The chemical problem at this site is that its hydrophobic side chains lie among charges of both signs, so a binder has to cover the former while accommodating the latter. The site is a largely helical surface of a zinc finger CGNR domain-containing protein from Bacillales, and the binder is a nanobody. The structures and binding effects described here, however plausible, are computed rather than measured.

Target sequence: MEYYNELWFSFTFDLLNSYDPYYEEPERLDSPEQLNNLLQKYGVLCDETVALKELTAVRAYRDRLRDLIISGSDEQLGEFLTESELRSPLRPRLNAQGDGNFRYVYNPPDKNTGSLADRILAVCSRTLGRELTLYGRPRLKVCVSDPCREIFSDHSKNGLQRFCSKRCSTRYHVKKHRESQ

Starting nanobody: QVQLVESGGSLVQPGGSLRLSCAASGRSISIYDMGWFRQAPGKEREFVAAIRGHGGTINYADSAKGRFTLSRDNTKNTVYLQMNSLKPDDTAVYYCAADLFAADIRVPEDWEYWGQGTQVTVSS

Predicted complex (target, then binder):
Amino acid sequence: MEYYNELWFSFTFDLLNSYDPYYEEPERLDSPEQLNNLLQKYGVLCDETVALKELTAVRAYRDRLRDLIISGSDEQLGEFLTESELRSPLRPRLNAQGDGNFRYVYNPPDKNTGSLADRILAVCSRTLGRELTLYGRPRLKVCVSDPCREIFSDHSKNGLQRFCSKRCSTRYHVKKHRESQ
Amino acid sequence: QVQLVESGGSLVQPGGSLRLSCAASGRSISIYDMGWFRQAPGKEREFVAAIRGHGGTINYADSAKGRFTLSRDNTKNTVYLQMNSLKPDDTAVYYCAADLFAADIRVPEDWEYWGQGTQVTVSS
Repeated sequence: MEYYNELWFSFTFDLLNSYDPYYEEPERLDSPEQLNNLLQKYGVLCDETVALKELTAVRAYRDRLRDLIISGSDEQLGEFLTESELRSPLRPRLNAQGDGNFRYVYNPPDKNTGSLADRILAVCSRTLGRELTLYGRPRLKVCVSDPCREIFSDHSKNGLQRFCSKRCSTRYHVKKHRESQ
Repeated sequence: QVQLVESGGSLVQPGGSLRLSCAASGRSISIYDMGWFRQAPGKEREFVAAIRGHGGTINYADSAKGRFTLSRDNTKNTVYLQMNSLKPDDTAVYYCAADLFAADIRVPEDWEYWGQGTQVTVSS
């Protein structure tokens, strides 16, 4: 059993949702400082200076991941996440829990094993891989409440969540009611 | 990790056609961005064409549009560049490139893997 890192989960999904083409200002990672702020918010690889080149690479990765989640095959998504993680692999540790159980804990790659961008990619790719192994591809979803295009992981009991938030659910149902009149 | 081997370059008369091939090994190219660049003597390496690893969107340089066709055969792990209506200005070494997700497909520095190149010469 792998340790479930909630900060990596939140970082990864905020990164995936940092661009939305349906807003007037679609790009929320406009500068290295904004990427640094995101890293600091979740404590991910935050001892390092973010250069413009790293920002550019991280945004390209995000955009490709969004496309693969929306319309890629299971095989394409799985291979992309695998290859992205292997560019600067995480460091696994097998930790005893004190009750005879063990858990894998993955540490971020060492600073000089790859670029900051590649190390961010490894964190995000492991995180999405864990979501896929725990919940499966059908639970990695895009919100259906126009104009929202947020990606979320459906952790609901029945797997039937359609909206990333209650706000998006309300907007959708109000719109549907108006159109039926 | 990804090795690229170009082939098909030769001497051809103006107006002629050539098909370049790039055989990839080490990884499946189905998720990689794949591209062609070229370098004439004394000039910098320039973008010719690329195909995105997902969605299959193809982009051409203005100088190639309408004359060159890029295609991918995932079963042979190979990309092709069909070049028609060749001009003396097309004379160059043509390089195949691959990257998991090139940030700017037109910038050579955004591509991780490169072949050794194949010479195309269009005689005047």

Numbering is sequential along each chain, without an antibody scheme. At the outset, the nanobody's CDR1 sets Ile31 against target Gln76, Glu79 and Phe80, and pairs Arg27 with target Glu83 and Asp33 with target Arg64. CDR2 lays His54 on target Asp67 and Leu68. CDR3 supplies the hydrophobic Leu100 and Phe101, and pairs Asp110 with target Lys53. Each mutant is made from the current lead, initially this starting design, and compared with it.

## Positions 27, 31 and 54

Arg27Tyr/Ile31Arg/His54Gln is less likely to bind, by the model. It gives up the salt bridge to target Glu83, puts a charge where isoleucine meets target Phe80, and removes the ring lying on target Asp67 and Leu68. The mutant cannot be placed reliably, so its new contacts are unknown.

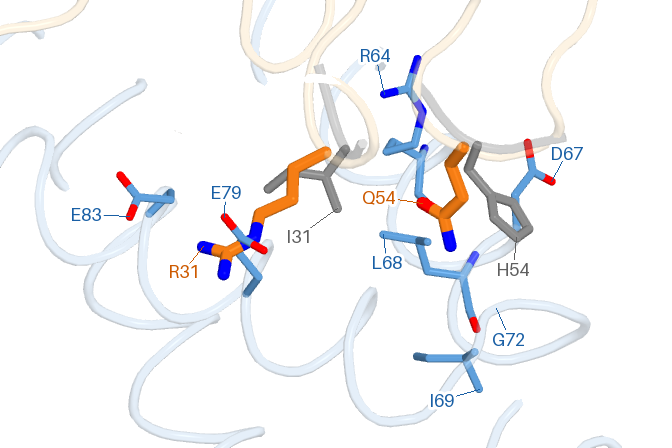
His54Gln and Ile31Arg overlaid on the earlier pose, with old side chains gray, new ones orange and target residues, including Asp67, Leu68 and Glu79, blue. The close-ups each come from a single predicted structure, whose polar contacts are dashed; some don't hold up in repeat predictions, and the text doesn't count them.

## Positions 28, 31 and 53

Ser28Thr/Ile31Asn/Gly53Ala scores below the current lead. Binder Ser28 and Gly53 only graze target Glu79 and Arg64, respectively, whereas Ile31 is well packed. A polar amide beside target Phe80 is a plausible cost, but there is no dependable pose and the changes are not separated.

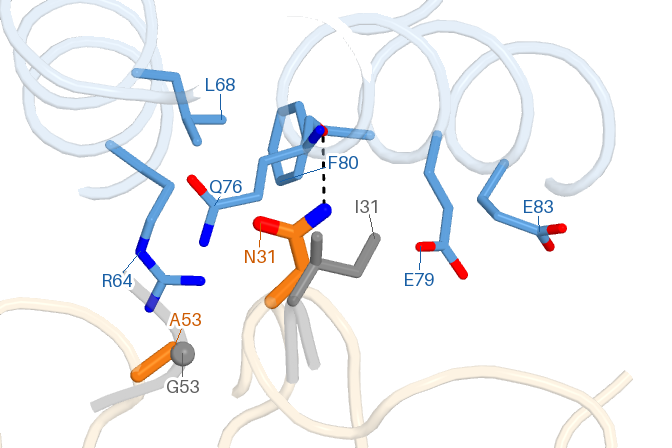
Ile31Asn and Gly53Ala with target Arg64, Gln76, Glu79 and Phe80.

## Positions 27, 28 and 52

With Arg27Lys/Ser28Leu/Arg52Tyr, predicted affinity is lower. Replacing binder Arg52 removes a positive charge close to target Arg64, which ought to help. Lysine, though, may not reproduce the way Arg27 pairs with target Glu83. The complex is too uncertain to check either idea.

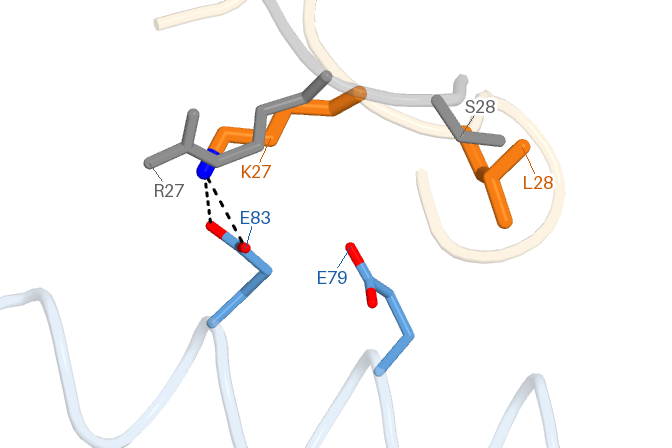
Arg27Lys and Ser28Leu with target Glu79 and Glu83.

## Positions 31, 53 and 100

Ile31Leu/Gly53Asp/Leu100Val also scores below the current lead. Binder Ile31 and Leu100 both rest on target Phe80, and these changes alter their branching or reach while adding an acid to CDR2. Hydrophobicity without a matching shape may be insufficient, although no clear binding mode emerges to show it.

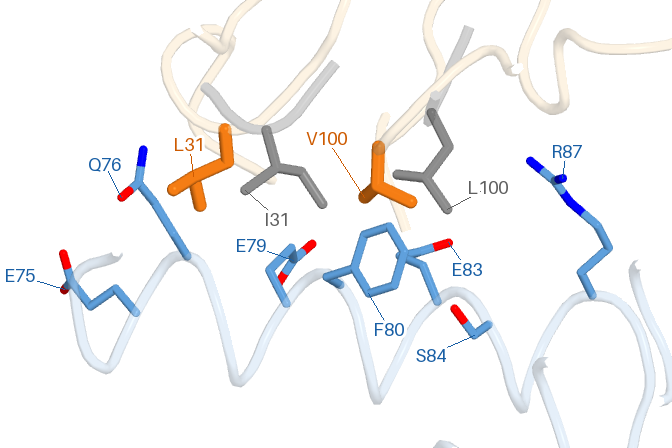
Leu100Val and Ile31Leu with target Glu79, Phe80, Glu83 and Ser84.

## Position 33

Asp33Gln lowers predicted affinity, leaving the starting design as the current lead. The aspartate forms a salt bridge with target Arg64, which a neutral amide cannot do, and the mutant has no well-defined placement. I infer that this charge pair helps anchor CDR1.

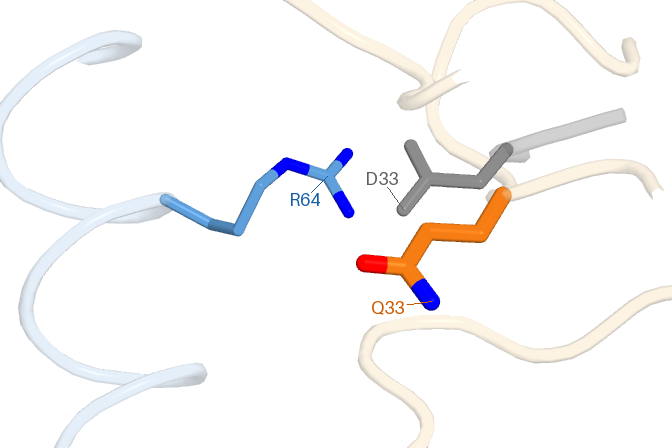
Asp33Gln with target Arg64.

## Position 99

Asp99Glu is more likely to bind, by the model, and becomes the current lead. This CDR3 aspartate has no stable partner, whereas glutamate, a methylene longer, forms a salt bridge with target Arg87. Reach seems to be what matters.

Elsewhere, binder Tyr32 now lies against target Glu83 and hydrogen-bonds to it, and binder Phe101 picks up target Ala57. Binder His54 loses its hydrogen bond to the backbone of target Asp67.

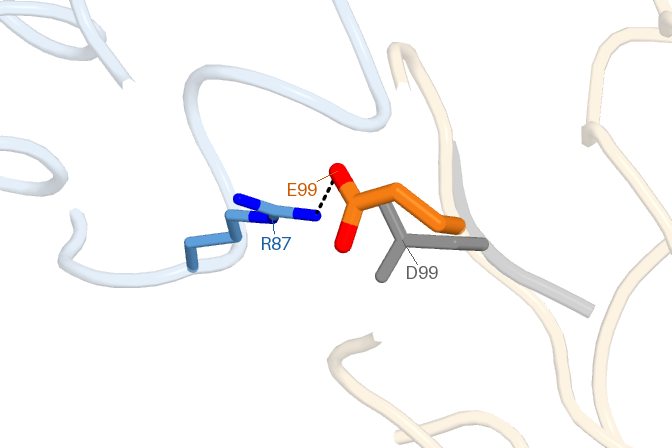
Asp99Glu with target Arg87.

## Positions 31, 53 and 54

Predicted affinity is far lower for Ile31Asn/Gly53Ala/His54Asp. In the current lead, His54 covers target Asp67 and Leu68 and hydrogen-bonds to Ser71. An aspartate there could repel Asp67, while the binder also loses the hydrophobic Ile31. Without a trustworthy pose, both explanations are conjecture.

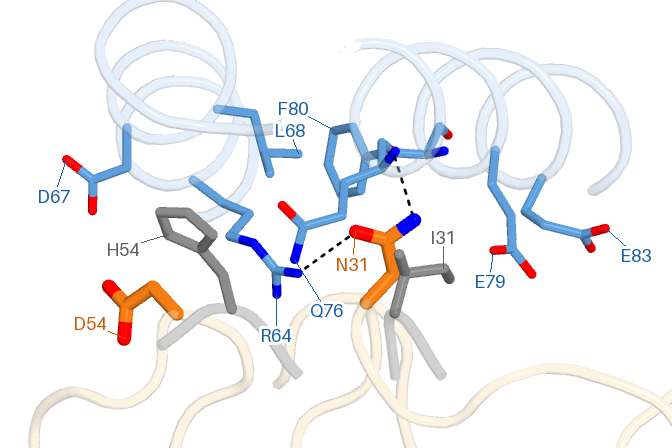
Ile31Asn and His54Asp with target Asp67, Leu68, Gln76 and Glu79.

## Position 110

Asp110Phe scores above the current lead and is carried forward with Glu99. Although this CDR3 aspartate pairs with target Lys53 in the starting design, it has no lasting contact once Glu99 is present. Phenylalanine settles against target Thr56, apparently exchanging an idle charge for useful nonpolar contact.

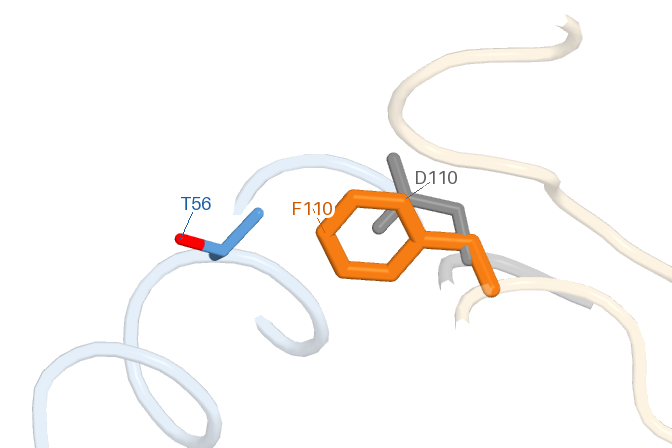
Asp110Phe with target Thr56.

## Position 54

His54Asn leaves predicted affinity about the same, and histidine stays. Its contacts with target Asp67, Leu68 and Ser71 give way to hydrogen bonds with Arg64 and Asp67 and packing against Arg64. The small amide seems to trade one set of interactions for another of similar worth.

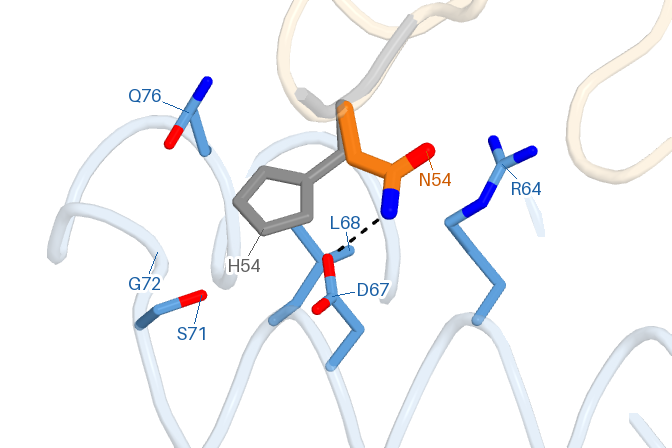
His54Asn with target Arg64, Asp67, Leu68 and Ser71.

## Positions 30, 54 and 112

Ser30Arg/His54Phe/Glu112Ala has higher predicted affinity, and all three changes enter the current lead. Where binder Ser30 offers target Glu79 a hydrogen bond, arginine lies along it and forms a salt bridge. Binder Phe54 gives up the hydrogen bond to target Ser71 but spreads across Asp67, Leu68, Ser71, Gly72 and Gln76.

CDR3 position 112 only brushes target Arg87 before and after. The contacts point to the first two changes, but the credit cannot be divided.

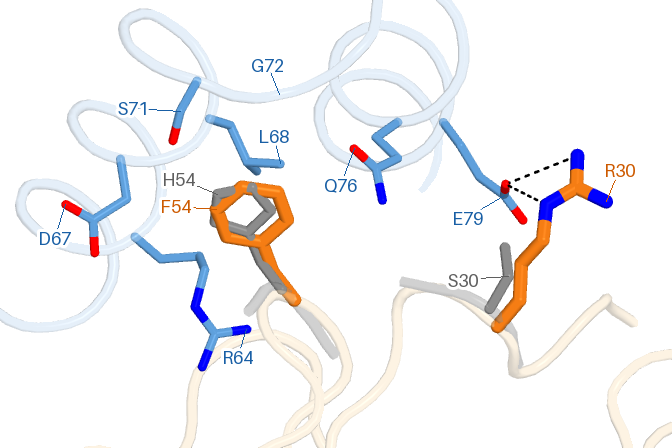
His54Phe and Ser30Arg with target Asp67, Leu68, Ser71, Gln76 and Glu79.

## Position 54 again

Phe54Arg is far less likely to bind, by the model. The arginine finds partners on the target, including a salt bridge with Asp67 and hydrogen bonds to Ser71 and Gln76. However, it brings positive charge close to target Arg64, which loses its salt bridge with binder Asp33. Binder Ile31 also shifts from target Gln76 to Glu83. The new polar contacts probably cannot repay the lost ring and the disturbance around Arg64.

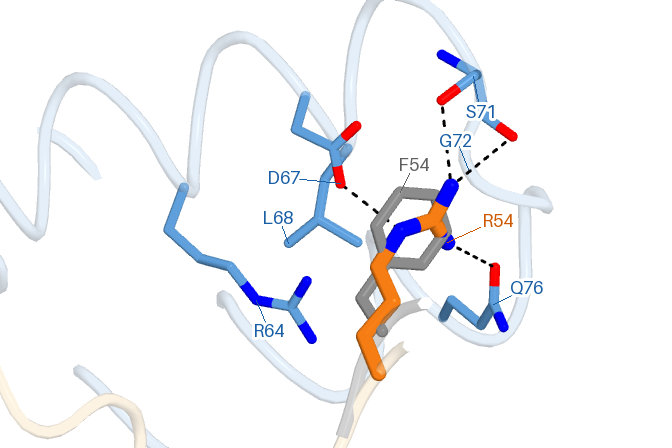
Phe54Arg with target Arg64, Asp67, Ser71 and Gln76.

## Position 53

Gly53His scores far below the current lead. This CDR2 glycine hardly meets target Arg64 and the mutant has no reliable pose, so contacts do not explain the drop. The loop may need glycine's backbone freedom, or lack room for a ring.

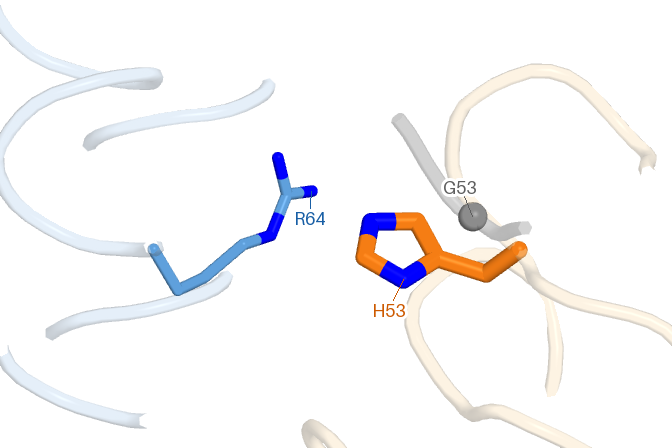
Gly53His with target Arg64.

## Position 31

For Ile31Thr, predicted affinity is lower. Threonine keeps the beta branch but is smaller and more polar, and it touches target Glu83 instead of Gln76, Glu79 and Phe80. Binder Arg27 also stops packing against Glu83. Isoleucine's nonpolar bulk appears to help seat CDR1 on this helix.

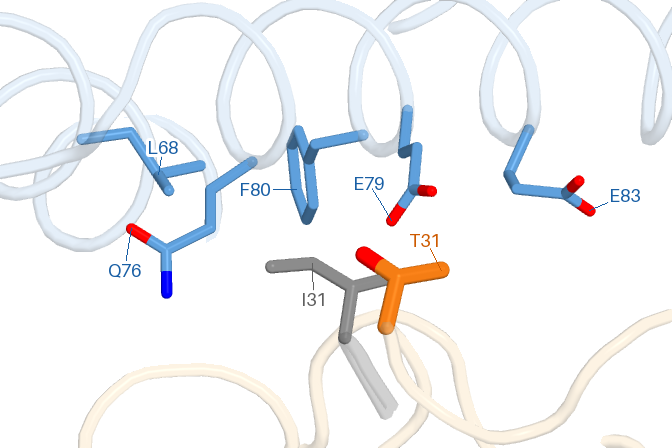
Ile31Thr with target Gln76, Glu79, Phe80 and Glu83.

## Position 100

Leu100Met makes binding far less likely, by the model. Methionine keeps leucine's contacts with target Phe80, Glu83 and Ser84 and even reaches Arg87, but the hydrogen bond from this residue's backbone to target Arg64 disappears. The longer, more flexible side chain may nudge the CDR3 backbone out of position.

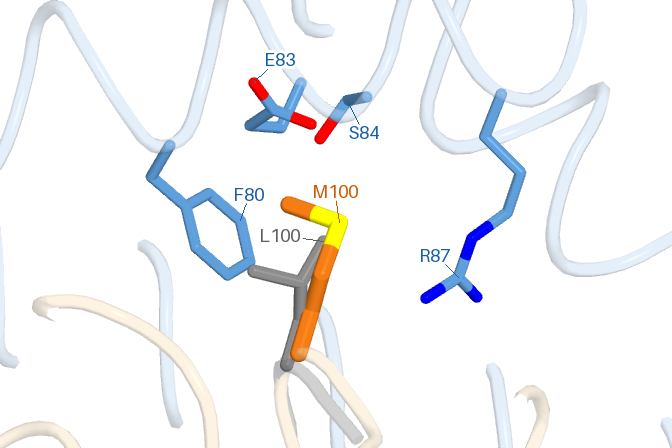
Leu100Met with target Phe80, Glu83, Ser84 and Arg87.

## Positions 30, 33 and 54

Arg30Lys/Asp33Gly/Phe54Tyr has much lower predicted affinity. The lysine pairs with target Glu75 instead of Glu79, and the tyrosine leaves target Asp67 and Leu68, keeping Gln76 and hydrogen-bonding to Glu79. Target Arg64 loses its links to binder position 33 and the Leu100 backbone. The nanobody seems to slip, perhaps for want of Asp33, though any of the changes could contribute.

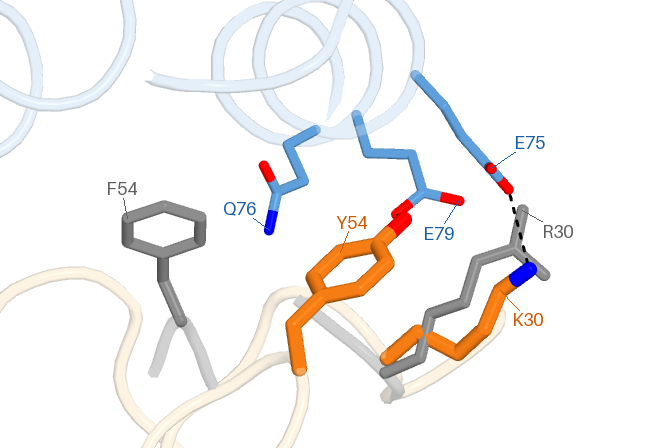
Phe54Tyr and Arg30Lys with target Glu75, Gln76 and Glu79, the old binder overlaid on the new pose.

## Position 99 again

Glu99Lys scores far below the current lead. It replaces the acid paired with target Arg87 by a like charge, and no convincing complex results. Together with the aspartate comparison, this suggests that the position needs both negative charge and sufficient length.

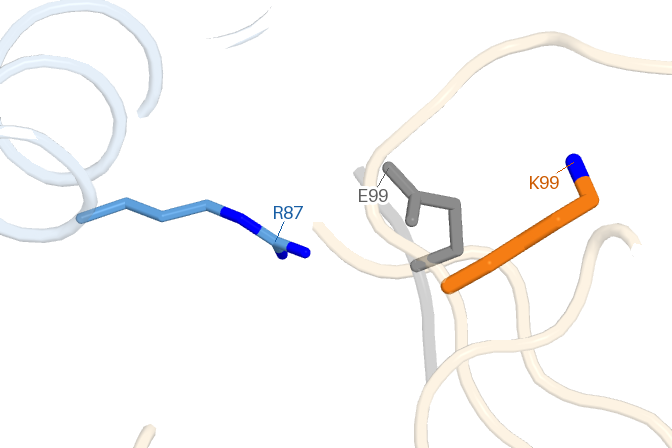
Glu99Lys with target Arg87.

## Positions 27, 54 and 110

With Arg27Leu/Phe54Tyr/Phe110Leu, predicted affinity falls sharply. The tyrosine keeps phenylalanine's contacts and adds hydrogen bonds to the backbone of target Ser71 and Gly72. Neither leucine holds a contact, however, so the salt bridge to target Glu83 and the packing against target Thr56 are gone. Those losses are the likelier cause, though tyrosine is not tested alone.

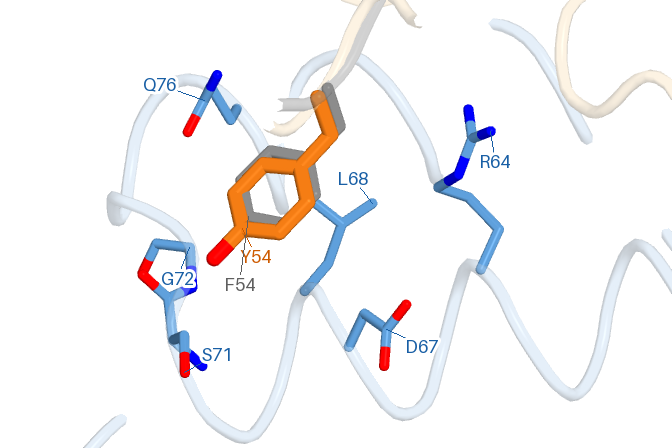
Phe54Tyr with target Asp67, Leu68, Ser71 and Gly72.

## Positions 28, 53 and 109

Ser28His/Gly53Lys/Glu109Arg is much less likely to bind, by the model. Binder Ser28 has no regular partner, but Gly53 lies near target Arg64, and the backbone of Glu109 hydrogen-bonds to target Lys53. The new positive charges could be repelled at both places, although the mutant's placement is too uncertain to tell.

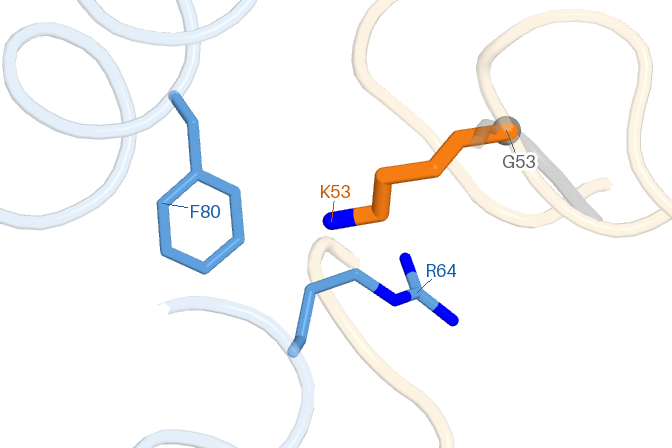
Gly53Lys overlaid on the earlier pose, with target Arg64 and Phe80.

## The resulting design

The best design overall is Ser30Arg/His54Phe/Asp99Glu/Asp110Phe/Glu112Ala. Its predicted affinity is far higher than that of the starting nanobody, and its interface is modelled with confidence.

Final sequence: QVQLVESGGSLVQPGGSLRLSCAASGRSIRIYDMGWFRQAPGKEREFVAAIRGFGGTINYADSAKGRFTLSRDNTKNTVYLQMNSLKPDDTAVYYCAAELFAADIRVPEFWAYWGQGTQVTVSS

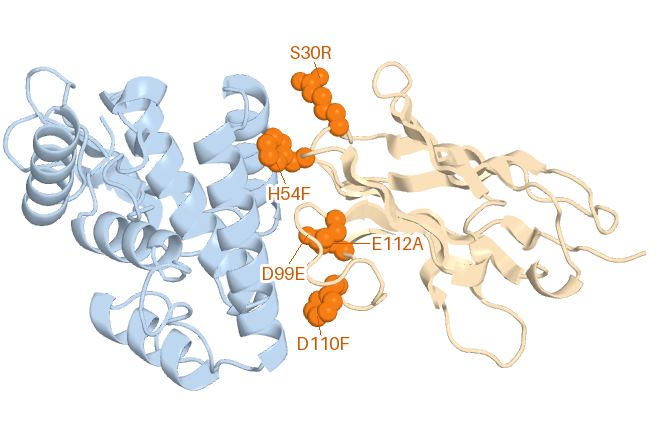
The whole final complex, with the target pale blue, the binder pale orange and side chains that differ from the start as orange spheres.

The predictions favor a closely fitted hydrophobic center, with binder Ile31, Leu100 and Phe101 gathered around target Phe80. Threonine at 31 and methionine at 100 each lower predicted affinity, while the case for Phe101 rests on its contacts alone. To either side, phenylalanine suits binder position 110, against target Thr56, and position 54, over target Asp67 and Leu68, although its advantage over histidine there is never isolated.

They also favor charges that can reach an opposite partner: binder Asp33 for target Arg64, and Glu99 for target Arg87. Binder Arg27 and Arg30 answer target Glu83 and Glu79, though they are tested only in combined changes.

By these predictions, the things to avoid are positive charge at binder positions 54 and 99, loss of the acid at 33, and a bulky replacement for Gly53. Above all, the modelled interface favors keeping target Arg64 held by binder Asp33 and the Leu100 backbone, since mutants that lose either link score lower even when they gain contacts elsewhere.